Reshaping a minibinder for a thioesterase-like protein

The surface this binder covers is a stretch of helix flanked by a strand and several loops, with aromatic rings, prolines and charged side chains lying close together. It belongs to a fluoroacetyl-CoA-specific thioesterase-like domain-containing protein from the Nitrospinae/Tectomicrobia group.

The target sequence: MGIEDIPGGAEGAYTVTVAEEHVPPHLRGTNAEVVSTPDLVRFMELACFGAIEPYLAPDFTSVGTVVHLKHLAGTPTGMRLEARARLVERDRRRFVFEAEIFDEEEKVAEGRHERFAVPRERSNEKLAGKIAKVRGRA

The starting binder, 90 residues long: MRLFGFSRERTDYTYEELARIAEAASREVKRRARAGKLPPGSPKQRELVKIMNGIFQLMYQPRDPAAKAEIVREINRSFEEFERLEREAQ

Computed backbone of the complex, before any changes:
Amino acid sequence: MGIEDIPGGAEGAYTVTVAEEHVPPHLRGTNAEVVSTPDLVRFMELACFGAIEPYLAPDFTSVGTVVHLKHLAGTPTGMRLEARARLVERDRRRFVFEAEIFDEEEKVAEGRHERFAVPRERSNEKLAGKIAKVRGRA
Amino acid sequence: MRLFGFSRERTDYTYEELARIAEAASREVKRRARAGKLPPGSPKQRELVKIMNGIFQLMYQPRDPAAKAEIVREINRSFEEFERLEREAQ
Repeated sequence: MGIEDIPGGAEGAYTVTVAEEHVPPHLRGTNAEVVSTPDLVRFMELACFGAIEPYLAPDFTSVGTVVHLKHLAGTPTGMRLEARARLVERDRRRFVFEAEIFDEEEKVAEGRHERFAVPRERSNEKLAGKIAKVRGRA
Repeated sequence: MRLFGFSRERTDYTYEELARIAEAASREVKRRARAGKLPPGSPKQRELVKIMNGIFQLMYQPRDPAAKAEIVREINRSFEEFERLEREAQ
């Protein structure tokens, strides 16, 4: 029940074609338009999220807590990327993933990511206070 | 009309429509997993996760129409494979 039923070795993947919006602004319009490192981080995160989301209880989801990624090679616009993630460690609500990203030619990134399973319902008093402060500004 | 209310050729979803589709997808994926019908690494699991992630990508509201269309094509490819796997299981 709940988050205890997640199988060891859970895997996730995400596939995307690099588009102009993924290119760092300073490279747009040049002959070196390649995907940005932050977008690779987002693609890795989606792969990791997808690996465990199906197996969390309906009232749970996960949030990212640690991101570590090495950007090893550039990928131009028009080329496909595949982020692949697998669960390698679990400690109660904490999940640790290893991830790799490939383009059509080679591995272009590798990383390690941590996610924490949380109830969809807020129970964090600090966050509730921050939300109230922002909503009171109007 | 595909599972979760996703249309094959449509690319002009509002955020609210995508949110409803994403919620429906998440509920169905979890329902299947709890019923033992979605083992990790299974072909169906991989395709449903790709669909769910594609819908979330559309919710980021990509500005480039070509990029949006490509995301929709990827979602449709995964739907086609998922539907094929469902037919084979019957």

Every structure and outcome here is a computed prediction, with no binding experiment behind it. Each step mutates the binder and compares it with the baseline, the best design so far. The first baseline is the starting binder, which has no reliable placement on the target.

1. R63→Y replaces a charged residue in a binder loop with an aromatic one. The arginine has no dependable contacts to begin with. Predicted affinity falls, and the mutation is dropped. The binder still lacks a settled position, so contacts cannot explain the decline.

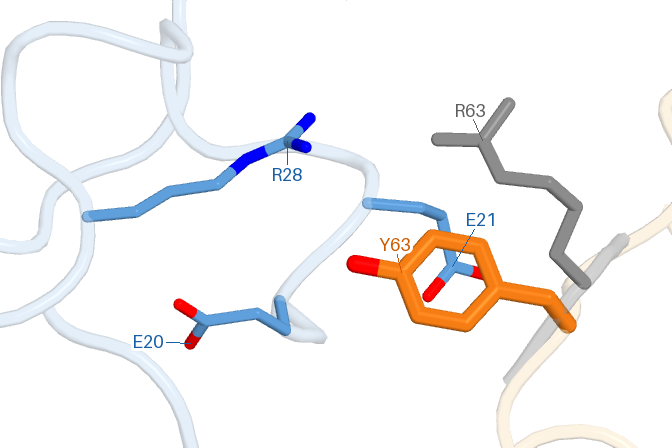
R63→Y with target E20, E21 and R28, showing the old side chain in gray, the new one in orange and target residues in blue. These views use one predicted model apiece and draw its polar contacts as dashes; the description keeps to bonds found in a majority of the models.

2. V49→K adds a charge to the binder's second helix, while R77→N removes one from its third. Neither old residue has a known partner. The pair is expected to hurt and is set aside. Placement remains uncertain, leaving no structural explanation.

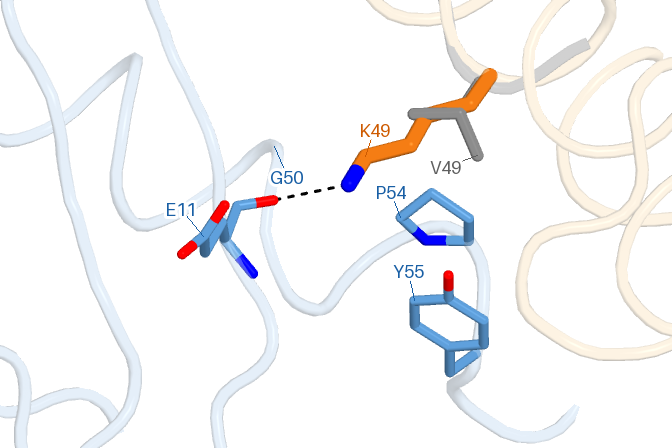
V49→K with target E11, G50, P54 and Y55, the old binder overlaid on the new pose.

3. Q45→M swaps a polar side chain on the second helix, also without established contacts, for a hydrophobic one. Predicted affinity is about level, so the baseline stays. The methionine does rest against target P54 and Y55, but a plausible nonpolar contact is evidently not enough here.

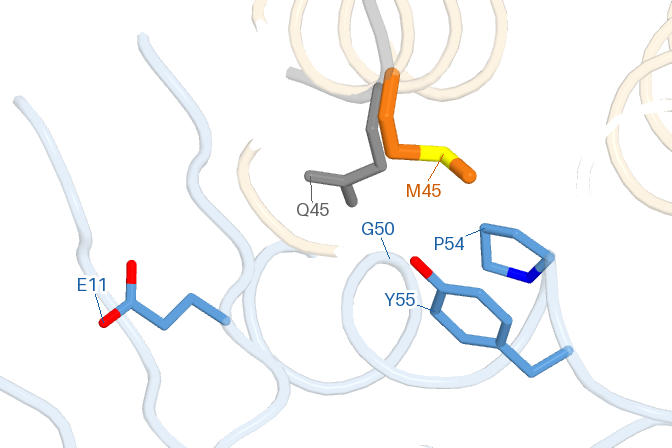
Q45→M with target E11, G50, P54 and Y55.

4. K37→R changes a loop residue, and N53→G strips a side chain from the second helix. Neither old residue has a trustworthy contact. The modelled interaction gets stronger, and both mutations enter the baseline. Binder R37 finds no lasting partner, while G53 grazes target Y14 and L46. Removing the asparagine may let the helix settle, though the two changes are not tested apart.

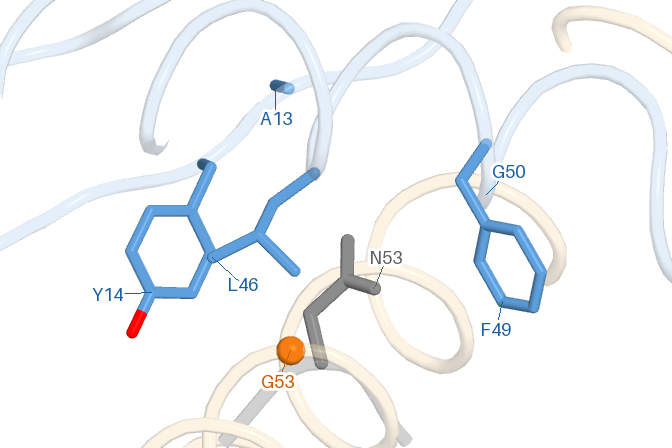
N53→G with target A13, Y14, L46, F49 and G50.

5. G53→Q and Q57→D sit one turn apart on the second helix. The glycine only brushes target Y14 and L46, and the old glutamine lies against Y14 and hydrogen-bonds to it. Predicted affinity rises sharply, making this the new baseline. Binder Q53 leans on Y14 and hydrogen-bonds to the target backbone at A13 and L46. Binder D57 keeps the Y14 contacts and adds a salt bridge to target R42. Elsewhere, the backbone of binder R63 gains a hydrogen bond to target E21, while binder L38 and Q45 lose contacts with target P54 and E11, respectively. Glutamine may reach backbone groups that the shorter asparagine could not, and aspartate suits the nearby arginine, but the pair shares the credit.

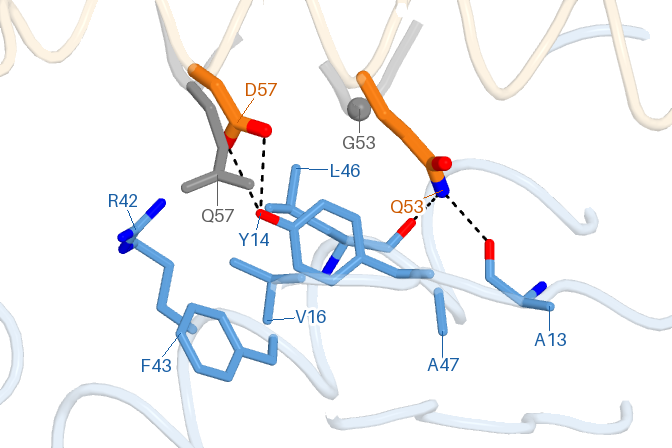
G53→Q and Q57→D with target A13, Y14, R42 and L46.

6. K30→R and R34→F alter the first helix. The lysine lies along target E53, P54, L56, A57 and P58, near the like-charged R120. It forms a salt bridge to E53 and hydrogen-bonds to the backbone of A57 and F60. Binder R34 rests on target P58. The modelled interaction gets much weaker, and the pair is rejected. The binder no longer docks reliably. Arginine keeps the charge, but its broad, flat tip may not fit where lysine's compact amine does. The phenylalanine could also be responsible.

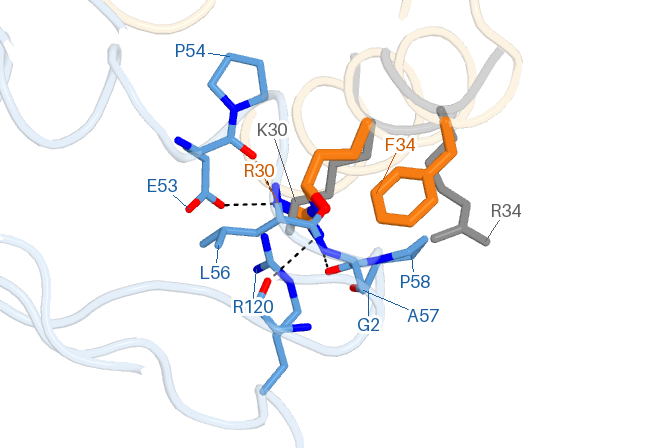
K30→R and R34→F with target E53, P54, A57, P58, F60 and R120.

7. Q45→R comes with R63→S. The glutamine skims target E11, G50, P54 and Y55, and the arginine, close to target R28, bonds to E21 through its own backbone. This is expected to hurt badly, so the baseline holds. No dependable placement survives. A bulky charge may sit poorly beside P54 and Y55, or serine may loosen the loop.

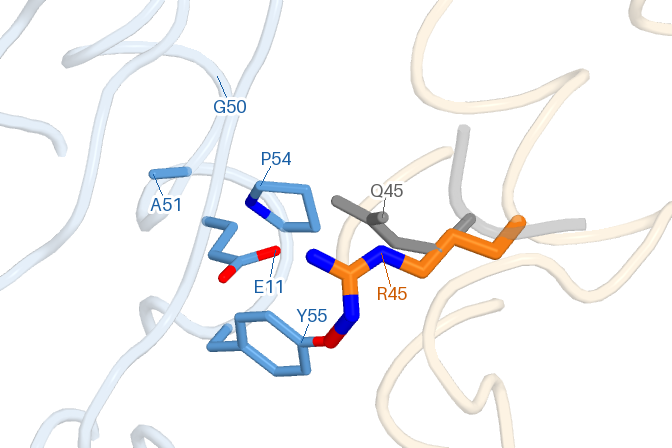
Q45→R with target E11, G50, P54 and Y55.

8. P39→V changes the loop between the first two helices, where the proline makes glancing contact with target Y55. Predicted affinity falls, and the proline stays. Valine has no steady partner, and Y55 loses both its packing with binder A33 and its hydrogen bond to the backbone of binder L38. New contacts, binder E23 with target R120 and binder Q45 with target P54, do not make up for this, and binder R27 moves near the like-charged R120. Proline's rigid ring probably shapes the loop so that its neighbours can reach Y55.

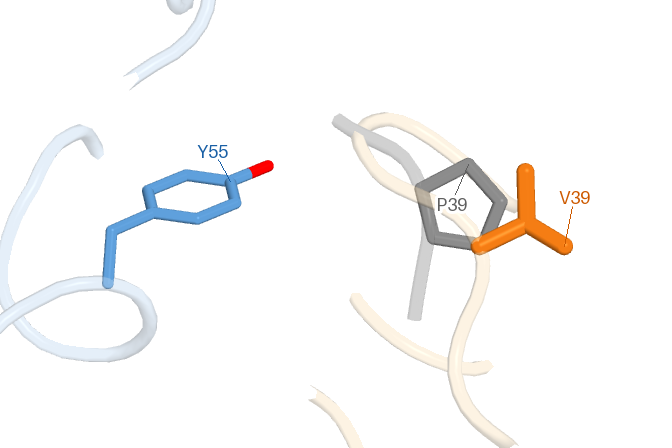
P39→V with target Y55.

9. A19→M and K30→R both lie on the first helix. The alanine has no regular target contact, whereas the lysine ties target E53 to the backbone of A57 and F60. There is a steep drop in predicted affinity, and neither mutation is kept. The docking again becomes uncertain. K30→R is common to this step and step 6, which points toward a need for lysine, although it is never tested alone.

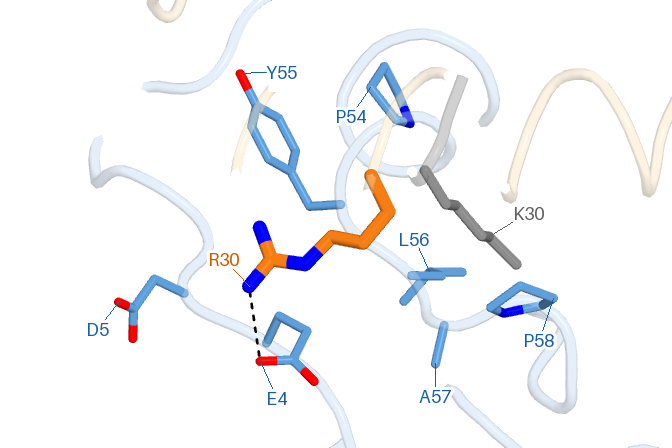
K30→R with target P54, Y55, L56, A57 and P58.

10. Q53→M replaces the glutamine that hydrogen-bonds to the target backbone at A13 and L46, and D64→H changes a loop residue that just reaches target E21. The modelled interaction weakens greatly, leaving the baseline in place. Methionine nestles against target Y14, L46, F49 and G50, but the hydrogen bonds are gone, and binder F56 leaves L46. The histidine still only grazes E21, while binder E74 gains a salt bridge to target R80, with binder R77 close by. Nonpolar packing seems a poor substitute for the amide's bonds, though the histidine may contribute.

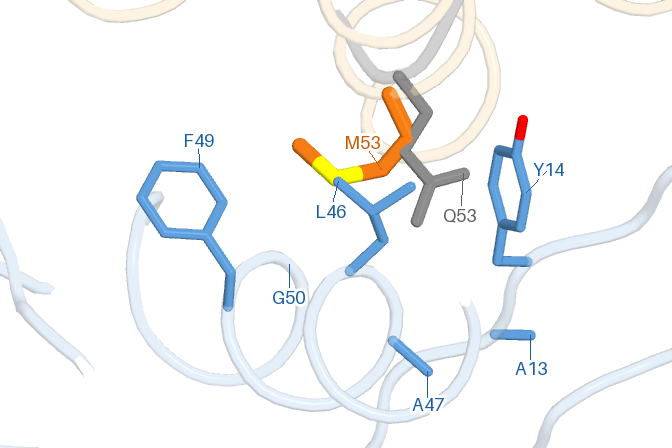
Q53→M with target A13, Y14, L46, F49 and G50.

11. S26→L is paired with R63→N. The serine, on the first helix, hydrogen-bonds to target E53 and R120, and the arginine's backbone bonds to target E21. Predicted affinity declines, and the pair is discarded. Leucine only rests against E53, asparagine has no stable contact, and the binder shifts, rearranging its contacts around target P54 and Y55. Losing a hydroxyl between two charged residues is a likely cost, as is losing the E21 bond.

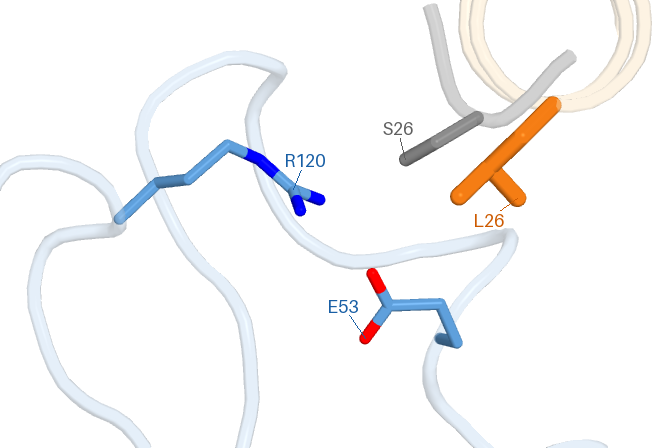
S26→L with target E53 and R120.

12. R34→I changes the residue lying on target P58, and M52→R changes a second-helix residue lying against target E53. A large loss of affinity is predicted, so both are left behind. The binder has no convincing position afterward. Arginine beside a glutamate looks attractive, but it could crowd binder K30, which already pairs with E53. The shorter isoleucine may also miss P58.

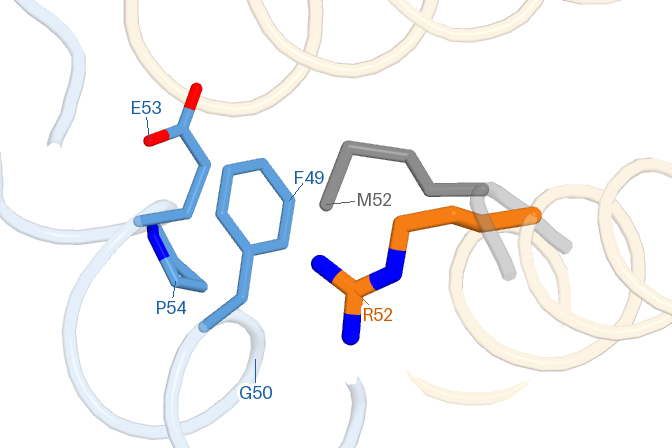
M52→R with target F49, G50, E53 and P54.

13. M52→Y puts a ring in place of the methionine beside target E53, and D64→E lengthens the acid that brushes target E21. The modelled interaction gets far weaker, and the baseline is unchanged. Once more the placement is unreliable. Taken with step 12, this suggests that binder position 52 suits a slim, flexible, uncharged side chain, though both trials carry a second mutation.

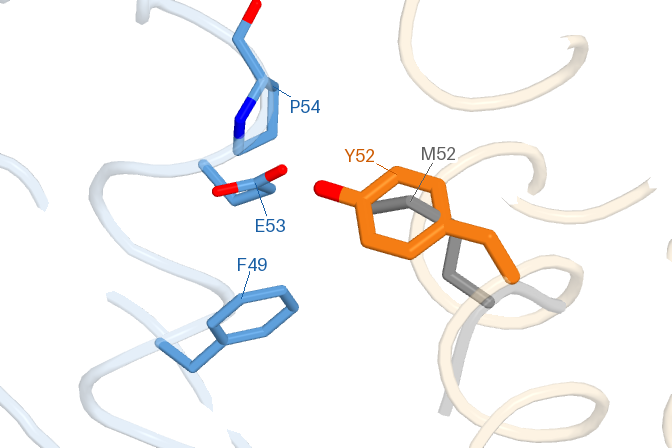
M52→Y with target F49, E53 and P54.

14. V29→M lengthens a first-helix residue that sits against target P54. The mutation is expected to help and joins the baseline. Methionine keeps the P54 contact, binder S26 now also packs against target E53, and binder R27 comes near target R120 despite their like charges. The longer, more pliable side chain probably fits the proline ring better, and methionine also favors a helix more than valine does.

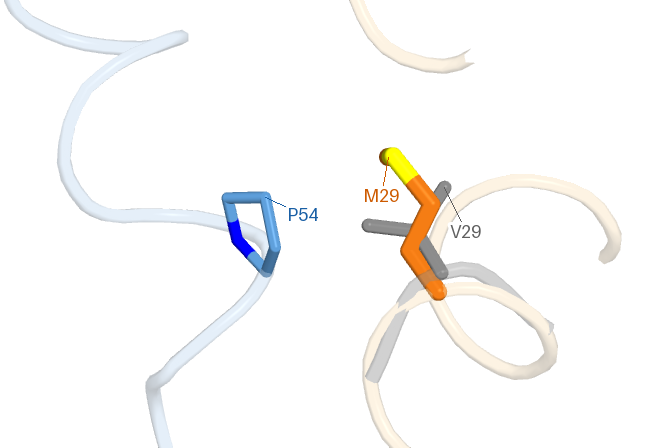
V29→M with target P54.

15. S26→Y replaces the serine bonded to target E53 and R120, while F56→L shrinks a second-helix residue covering target L46 and F49. Predicted affinity falls a long way, and neither is adopted. Tyrosine lies against F49 and R120 without the serine's hydrogen bonds, leucine reaches only F49, and binder M52 loses target E53. Tyrosine's hydroxyl is probably too far out to replace serine's, and leucine may be too small to span the nonpolar patch.

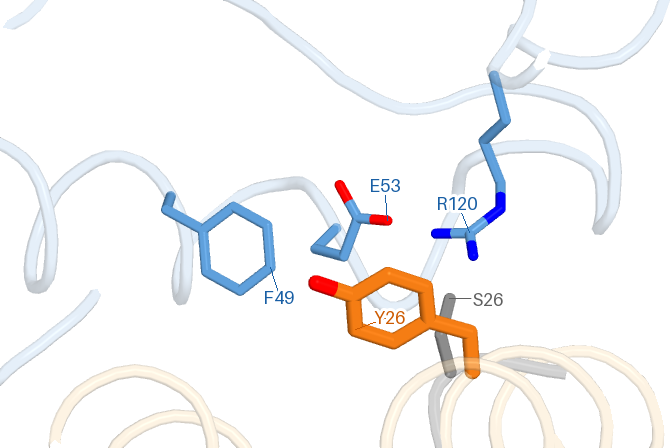
S26→Y with target F49, E53 and R120.

16. L38→P alters the loop residue whose backbone hydrogen-bonds to target Y55, and V49→I enlarges the residue over target G50. The modelled interaction gets weaker, so the baseline stands. Isoleucine keeps G50, but proline makes no lasting contact. Binder A33 also loses Y55, and binder S26 and K30 lose packing with target E53 and A57, respectively. Proline lacks a backbone NH and restricts the loop's shape, either of which could break the Y55 bond.

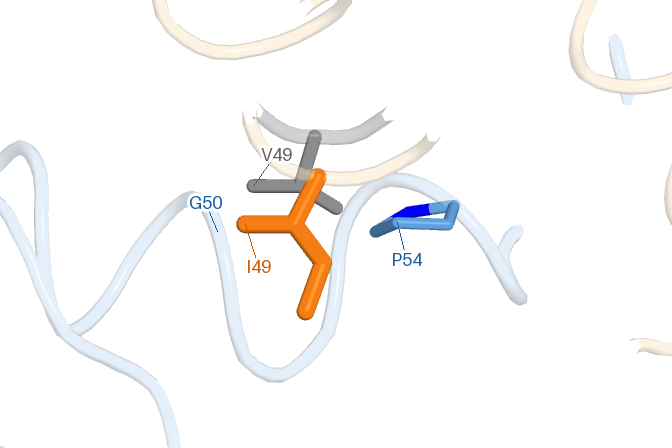
V49→I with target G50 and P54.

17. S26→Y now comes with I55→W. The serine bridges target E53 and R120, while the isoleucine, on the second helix, has no consistent target contact. The pair is expected to hurt severely and is not kept. The binder shifts, leaving tyrosine just brushing target P54 and tryptophan without a partner. Binder M52 gains P54, but M29 loses it, and K30 loses packing with target E53 and A57. As in steps 11 and 15, a larger residue at position 26 seems to disrupt a snug polar site, though tryptophan may also disturb the binder's own packing.

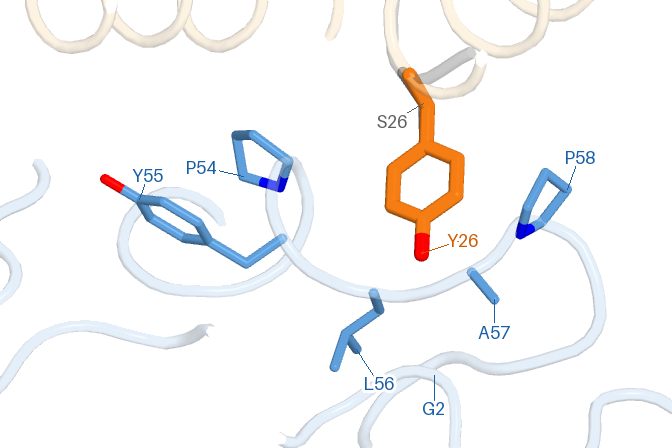
S26→Y with target P54, Y55, A57 and P58, the old binder overlaid on the new pose.

The best design overall is the baseline from step 14, carrying V29→M, K37→R, Q53 in place of N53, and Q57→D. Its predicted affinity is far above the starting binder's, and its interface is modelled with confidence.

The final sequence: MRLFGFSRERTDYTYEELARIAEAASREMKRRARAGRLPPGSPKQRELVKIMQGIFDLMYQPRDPAAKAEIVREINRSFEEFERLEREAQ

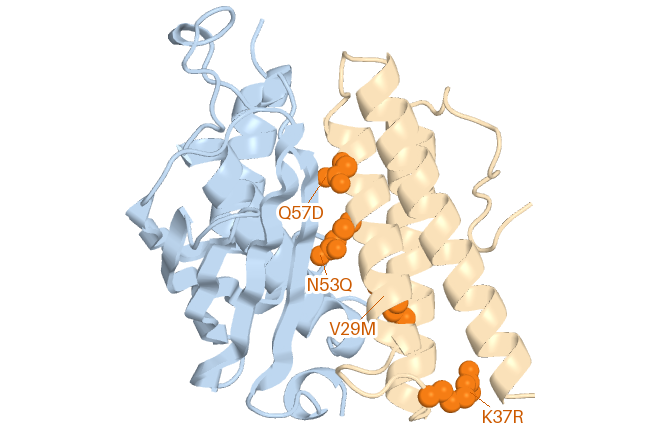
The final complex, with the target in pale blue, the binder in pale orange and side chains that differ from the start as orange spheres.

The predictions favor polar anchors on two binder helices, with nonpolar packing between them. On the first helix, that means a small hydroxyl at position 26 for target E53 and R120, lysine at 30 for target E53 and the backbone of A57 and F60, and methionine at 29 against target P54. Binder R34 covers target P58.

On the second helix, they favor glutamine at 53 for the target backbone at A13 and L46, and aspartate at 57 for target Y14 and R42. A flexible methionine at 52 and a phenylalanine at 56 cover target F49 and its neighbours. The connecting loop does best with L38 and P39 intact, presenting its backbone to target Y55.

The predictions argue against bulk at binder position 26, arginine at 30, a charge or ring at 52, and trading the amide at 53 for nonpolar contact. Replacing binder R63 never helps either. Most of these preferences come from paired mutations, so the clearest single-residue evidence is for methionine at 29 and proline at 39.